# Fitting a minibinder to a DUF600 protein

An exposed β-strand poses an awkward chemical problem. Its backbone offers hydrogen bonds, but so does the surrounding water, and a binder that pairs with it must also accommodate the charged, polar and greasy side chains nearby. Our target, a DUF600 family protein from Luteimonas, presents such a site.

Target sequence: MNAADKDALVRGIGELLLRDIATAGHDLDGYALIASYDDDGTRRISGFGYRDGEPPRAATPQTEVDAIGARLDELREATRVDGREPWTVCVIQLLRAGGRLHAEFVYEDAERWAITPETLAEVAERARPA

Starting minibinder, 63 residues: MKEKKLVSVKKYKDKDGKIYFVIRLEKEISDNVVEYYTYILKKNEKGELEPVELYIEYKKIKR

In silico complex, binder last:
Amino acid sequence: MNAADKDALVRGIGELLLRDIATAGHDLDGYALIASYDDDGTRRISGFGYRDGEPPRAATPQTEVDAIGARLDELREATRVDGREPWTVCVIQLLRAGGRLHAEFVYEDAERWAITPETLAEVAERARPA
Amino acid sequence: MKEKKLVSVKKYKDKDGKIYFVIRLEKEISDNVVEYYTYILKKNEKGELEPVELYIEYKKIKR
């Protein structure tokens, strides 16, 4: 897989996120999506929304969640490297005004992105796009 | 496509003694695929429960 294929998949996910935000009529400056895969292949998707100077808000995509999931499955396969375990967490960050989009793939220490009621605030703040 | 149905409600207490709830709903996508919607609810300043997080899991189920 080449870098152009990865970039296209990440851009497609970003477009679906923007579509989801627009459908909800939300006035957000930034967005973060956290996707994780467990050992049996179960995929989890969470989303957070941001405004400058405000705490993170829950903003998990619902309308577009299945389309985003399909793109994430493709992205995970497209980024697979022979002889290496695939990443288990993907963090996608978006700044609305500039259209800036970033994807991070996590292979080690994935638990730092695990969302529980106790970690929610910390993880959402860690995911804030800069 | 089926409606979501409630599969669990769990009550927890955080380290500060504040109560929160975790609610899980199941949505069948196909014979072999389900989605789970997990909401975390906490009390706001008015004492009302409000969702503070949702995560959506896509799971293949075994036959």

All structures and outcomes here are computed, with none measured in a lab. In the starting model, the binder's fourth strand pairs with the target strand carrying R43 and I45. Each round makes one replacement in the parent, meaning the best design so far.

## Round 1: K59S

The K59S variant's predicted binding is weaker than the parent's. Binder K59 forms a salt bridge with target D40, whereas the short, neutral serine finds no lasting partner. The binder also docks differently, so the lost bridge may be only part of the explanation.

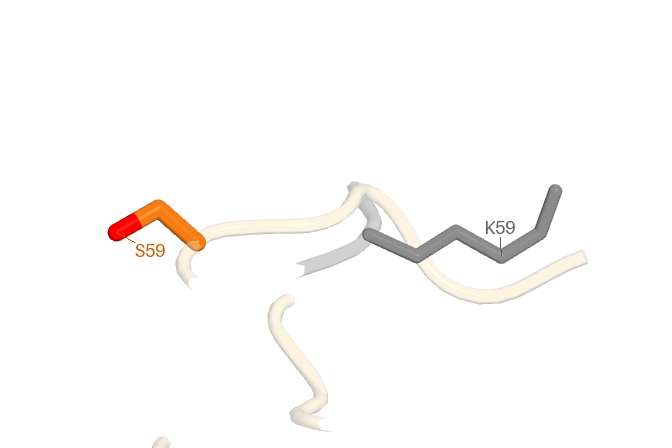
K59S, with the old binder laid onto the new pose: old side chain gray, new one orange, and no target residue (otherwise blue) close enough to draw. Here and below, any dashes link polar atoms that lie close in one sampled model; the description keeps to bonds found in a majority of the models.

## Round 2: Y58G

For Y58G, the computed effect on binding is strongly unfavorable. Glycine keeps the backbone hydrogen bond to target R43 but loses the ring that rests against that arginine. Its flexibility may also loosen the binder strand.

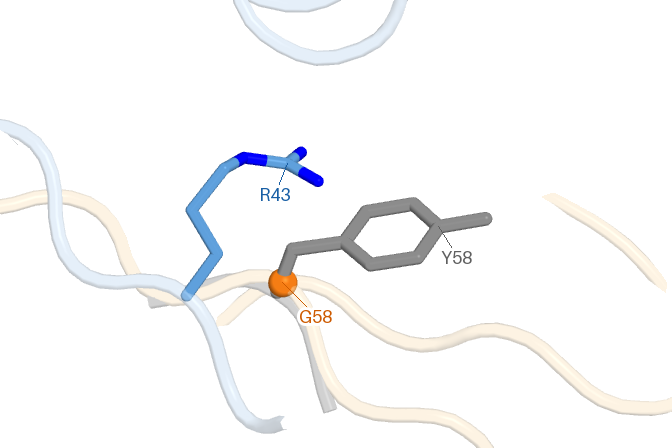
Y58G beside target R43.

## Round 3: R63N

R63N leaves the modelled complex about as stable as before. Neither side chain makes sustained contact with the target from this end of the binder, and the parent stays.

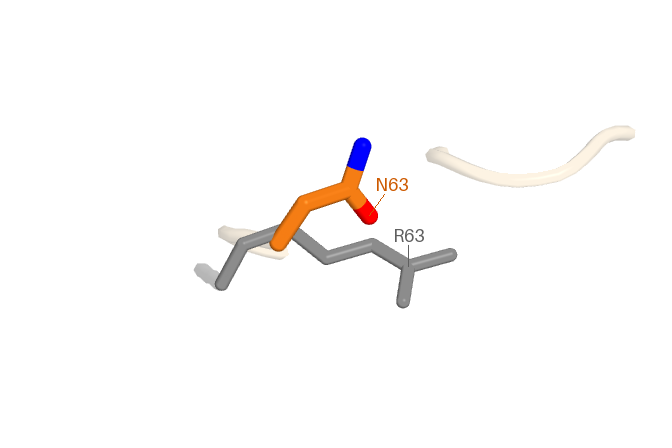
R63N, with no target residue close enough to draw.

## Round 4: L54F

Bearing L54F, the binder is predicted to bind far less strongly. Phenylalanine retains leucine's contacts with target T60 and Q62 and also reaches target A58. Elsewhere, binder Y55 gains a hydrogen bond to target R44, while binder Y20 loses one to target E118. These contacts hardly explain the drop; perhaps the ring is too bulky.

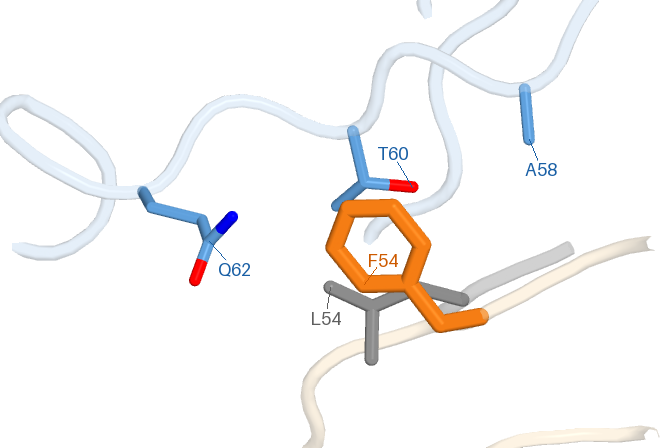
L54F with target A58, T60 and Q62.

## Round 5: Y37R

The Y37R replacement severely compromises predicted affinity. The binder's tyrosine only grazes target Q62 and V65, while arginine hydrogen-bonds to Q62. That bond may not repay the cost of bringing a flexible, charged side chain to the interface.

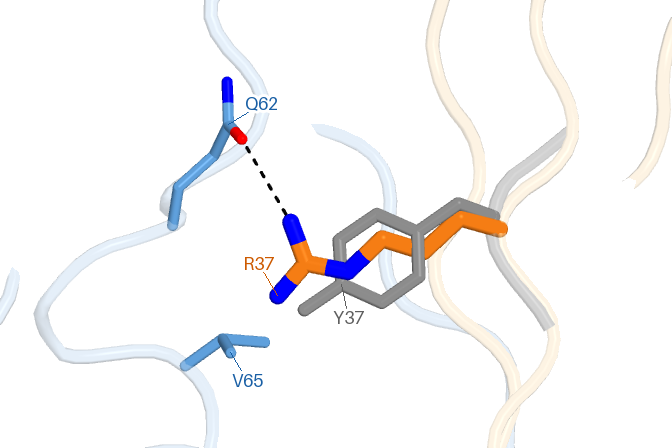
Y37R near target Q62 and V65.

## Round 6: E53D

The E53D variant's computed binding is on par with the parent's. The shorter acid still touches target F48 and L120 but gives up a hydrogen bond to target S46, suggesting that this bond contributes little.

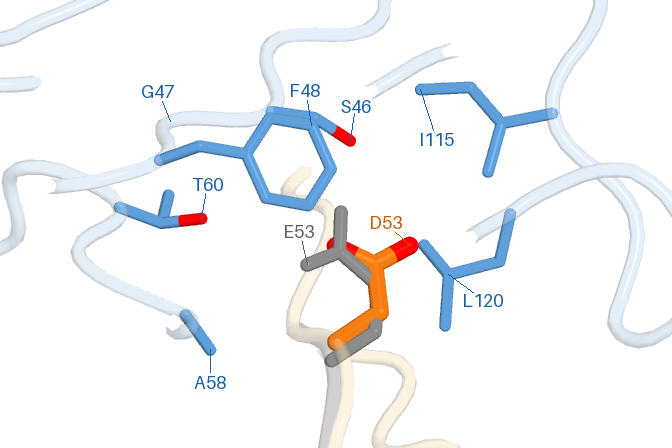
E53D among target residues including S46, F48 and L120.

## Round 7: M1N

For M1N, the predicted effect on binding is favorable, and this variant becomes the parent. Neither residue holds a contact with the target, so the cause is unclear. Elsewhere, binder Y20 loses its hydrogen bond to target E118, and binder E53 now touches target A58 and hydrogen-bonds to T60.

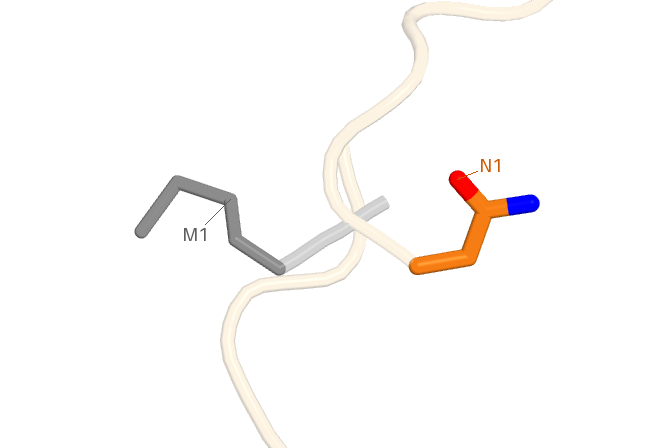
M1N, with the old binder laid onto the new pose and no target residue within drawing range.

## Round 8: I56T

I56T greatly destabilizes the modelled complex. The binder's isoleucine nestles against target T60, Q62 and V65. Threonine keeps the backbone hydrogen bond to target I45 but, of those three neighbors, reaches only V65. It is probably too small and polar here.

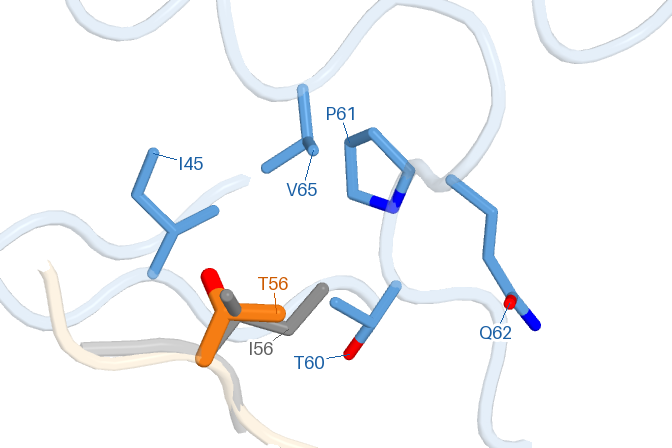
I56T with target I45, T60, P61, Q62 and V65.

## Round 9: I56V

With I56V, the binder is expected to bind less strongly. Valine likewise keeps target I45 and V65 while losing T60 and Q62. It costs less than the similarly shaped threonine, which suggests that nonpolar character matters alongside reach.

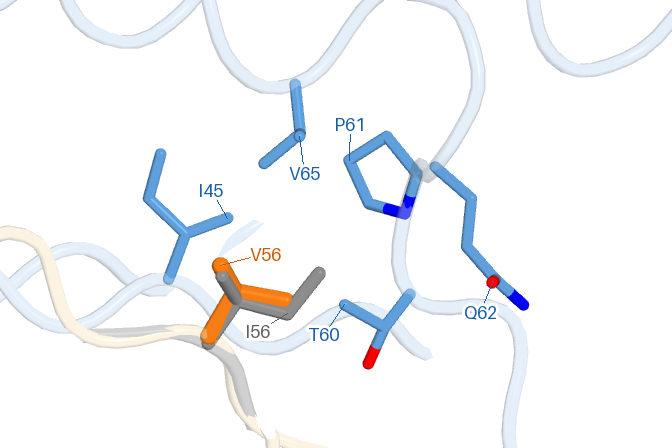
I56V with target I45, T60, P61, Q62 and V65.

## Round 10: V52E

The V52E replacement lowers predicted affinity. Binder V52 lies against target L120, whereas glutamate touches target A58 instead, and neighboring binder E53 comes away from target F48. A charge seems a poor substitute for that greasy contact.

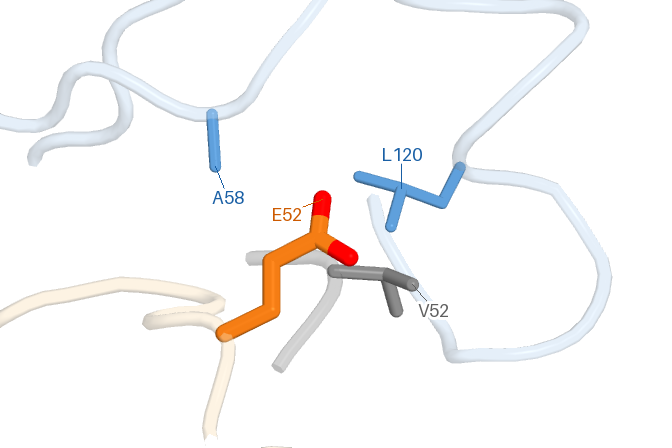
V52E with target A58 and L120.

## Round 11: V52D

The V52D variant's modelled binding is weaker than the parent's. Aspartate still touches target L120, and binder K59 regains a salt bridge to target D40 that the current parent lacks. Proximity is apparently not enough: a carboxylate prefers water to a leucine.

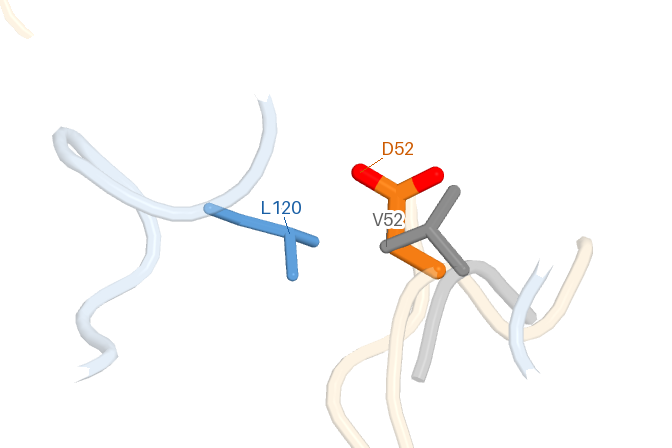
V52D beside target L120.

## Round 12: I56M

For I56M, the computed effect is strongly unfavorable. Methionine preserves the backbone bond to target I45 and the contact with V65, yet loses T60 and Q62 despite its length. Since it is also hydrophobic, isoleucine's branched shape probably matters.

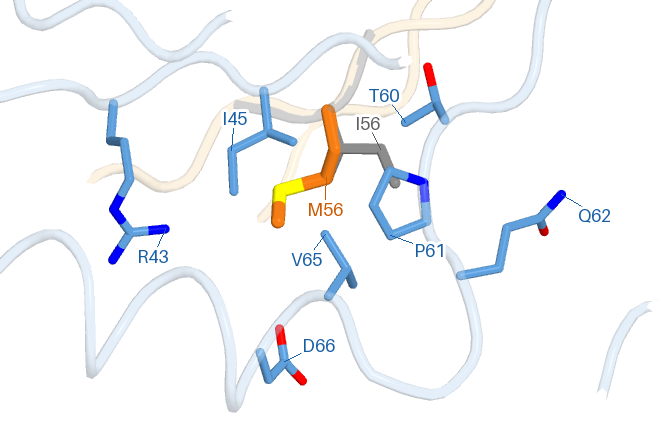
I56M among target residues including I45, T60, Q62 and V65.

## Round 13: Y58F

Y58F sharply destabilizes the predicted complex. The binder adopts another pose, with phenylalanine against target G99 and no longer paired with target R43. Only a hydroxyl has gone, and the tyrosine's contacts do not reveal why it matters so much.

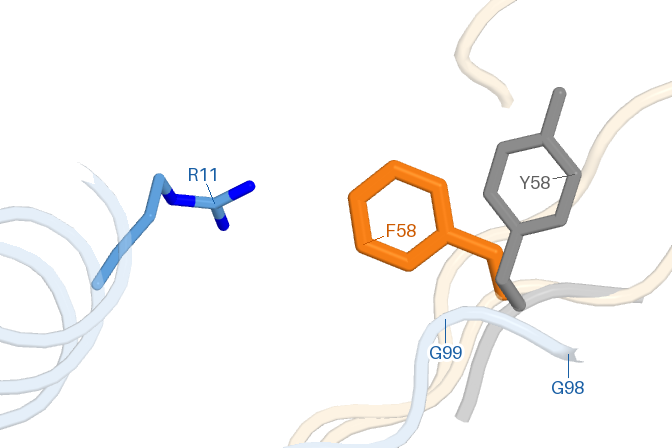
Y58F near target R11, G98 and G99, with the old binder laid onto the new pose.

## Round 14: L54A

Carrying L54A, the binder is predicted to bind less strongly. The backbone hydrogen bond to target T60 survives, but alanine loses leucine's side-chain contacts with T60 and Q62. Together with L54F, this suggests a space suited to a medium-sized residue.

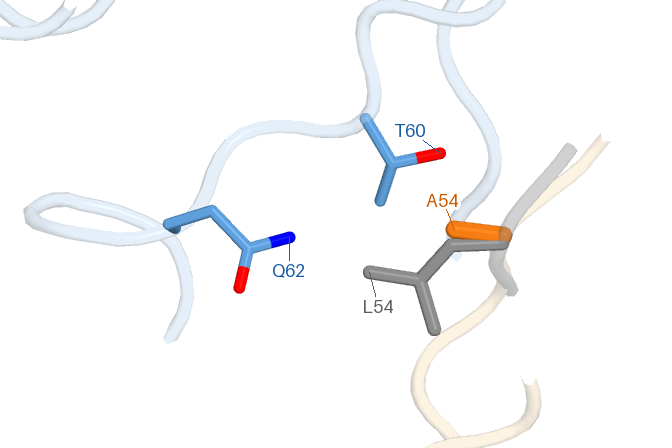
L54A beside target T60 and Q62.

## Round 15: I56F

The I56F replacement badly compromises expected affinity. No reliable docking arrangement emerges, so there are no new contacts to interpret. A rigid ring plausibly cannot fit where isoleucine meets target T60, Q62 and V65.

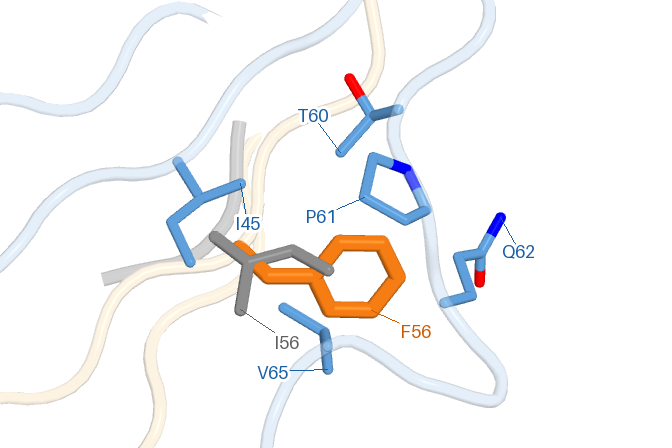
I56F laid onto the parent's pose, with target I45, T60, P61, Q62 and V65.

## Round 16: E53V

The E53V variant's predicted binding roughly matches the parent's. Valine keeps target F48 and L120, adds I115, and gives up A58 and the hydrogen bond to T60. Binder I40 also gains target T116 and L120. These changes may cancel out, and the parent stays.

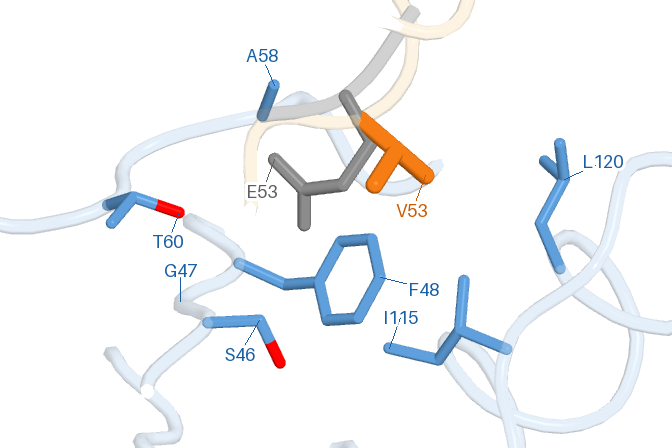
E53V among target residues including F48, T60, I115 and L120.

## Round 17: E57R

For E57R, the modelled effect is strongly unfavorable. Binder E57 lies along target R44 and forms a salt bridge with it. Arginine would bring two positive charges together, so repulsion is a likely cause, though the variant cannot be placed with confidence.

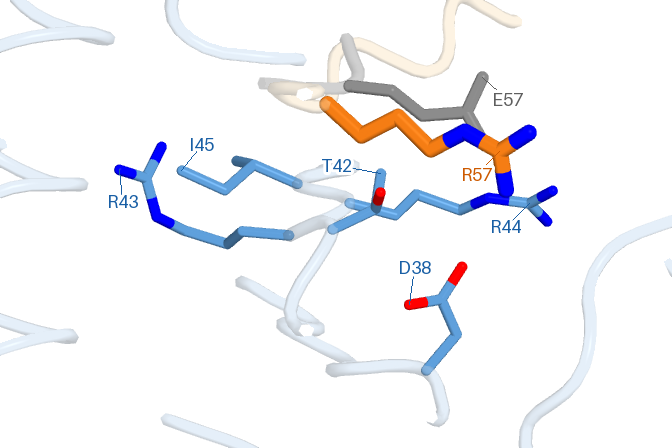
E57R laid onto the parent's pose, with target residues including T42, R43 and R44.

## Round 18: E53A

E53A stabilizes the predicted complex and joins M1N in the parent. Alanine keeps target F48 and L120 while losing A58 and the bond to T60. Binder I40 gains target T116 and L120, as it does with valine, and binder Y55 now reaches target I115. The small methyl group may let its neighbors settle closer than glutamate, aspartate or valine allows.

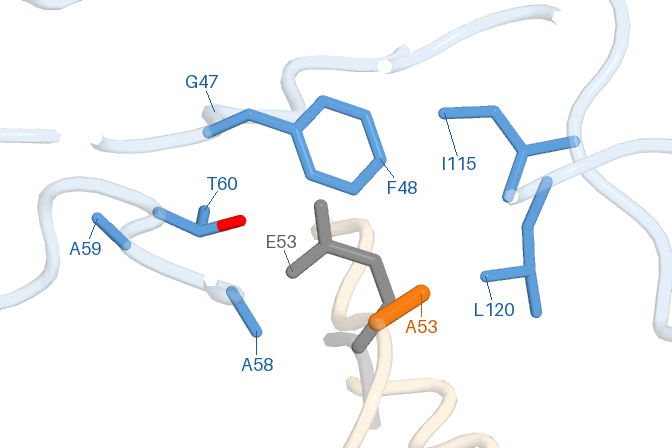
E53A among target residues including F48, I115 and L120.

## Round 19: E57D

Bearing E57D, the binder is expected to bind with about unchanged strength. Aspartate keeps the contacts with target T42 and R44, including the salt bridge, so charge appears to matter more than length. The parent keeps E57.

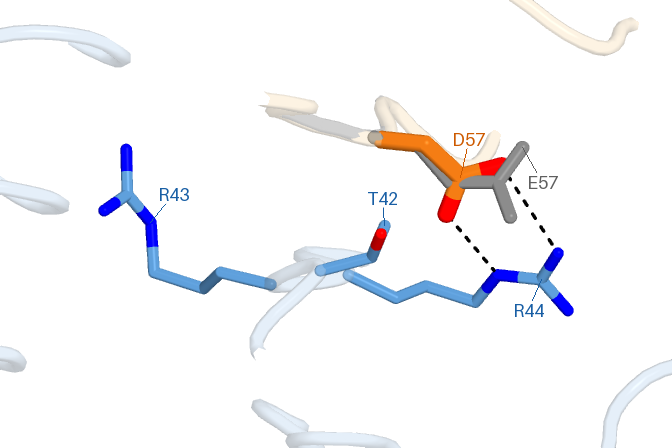
E57D with target T42, R43 and R44.

## What this target wants from a binder

The best design combines M1N and E53A. It is predicted to bind better than the start, and its interface is modelled with confidence.

Final sequence: NKEKKLVSVKKYKDKDGKIYFVIRLEKEISDNVVEYYTYILKKNEKGELEPVALYIEYKKIKR

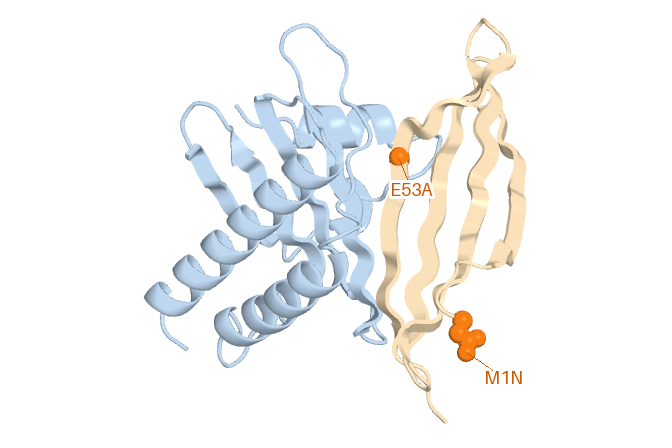
The final complex, with the target pale blue, the binder pale orange, and the M1N and E53A side chains as orange spheres.

The predictions favor a binder strand anchored by backbone hydrogen bonds from L54, I56 and Y58 to target T60, I45 and R43, respectively. Its side chains need a close fit: medium-sized leucine at 54, branched and nonpolar isoleucine at 56, and tyrosine at 58. Binder position 57 does best with an acid of either length facing target R44.

Near target F48 and L120, the models favor nonpolar valine at binder position 52 and small alanine at 53. Binder Y12, Y20, V22 and I40 gather around target P117, though none of them is varied here. Asparagine at binder position 1 helps for no evident reason, and lysine beats serine at 59, although its salt bridge is absent from the final model.

The predictions argue against acids at binder position 52, arginine at 37 or 57, phenylalanine at 54, 56 or 58, and trimming those last three side chains.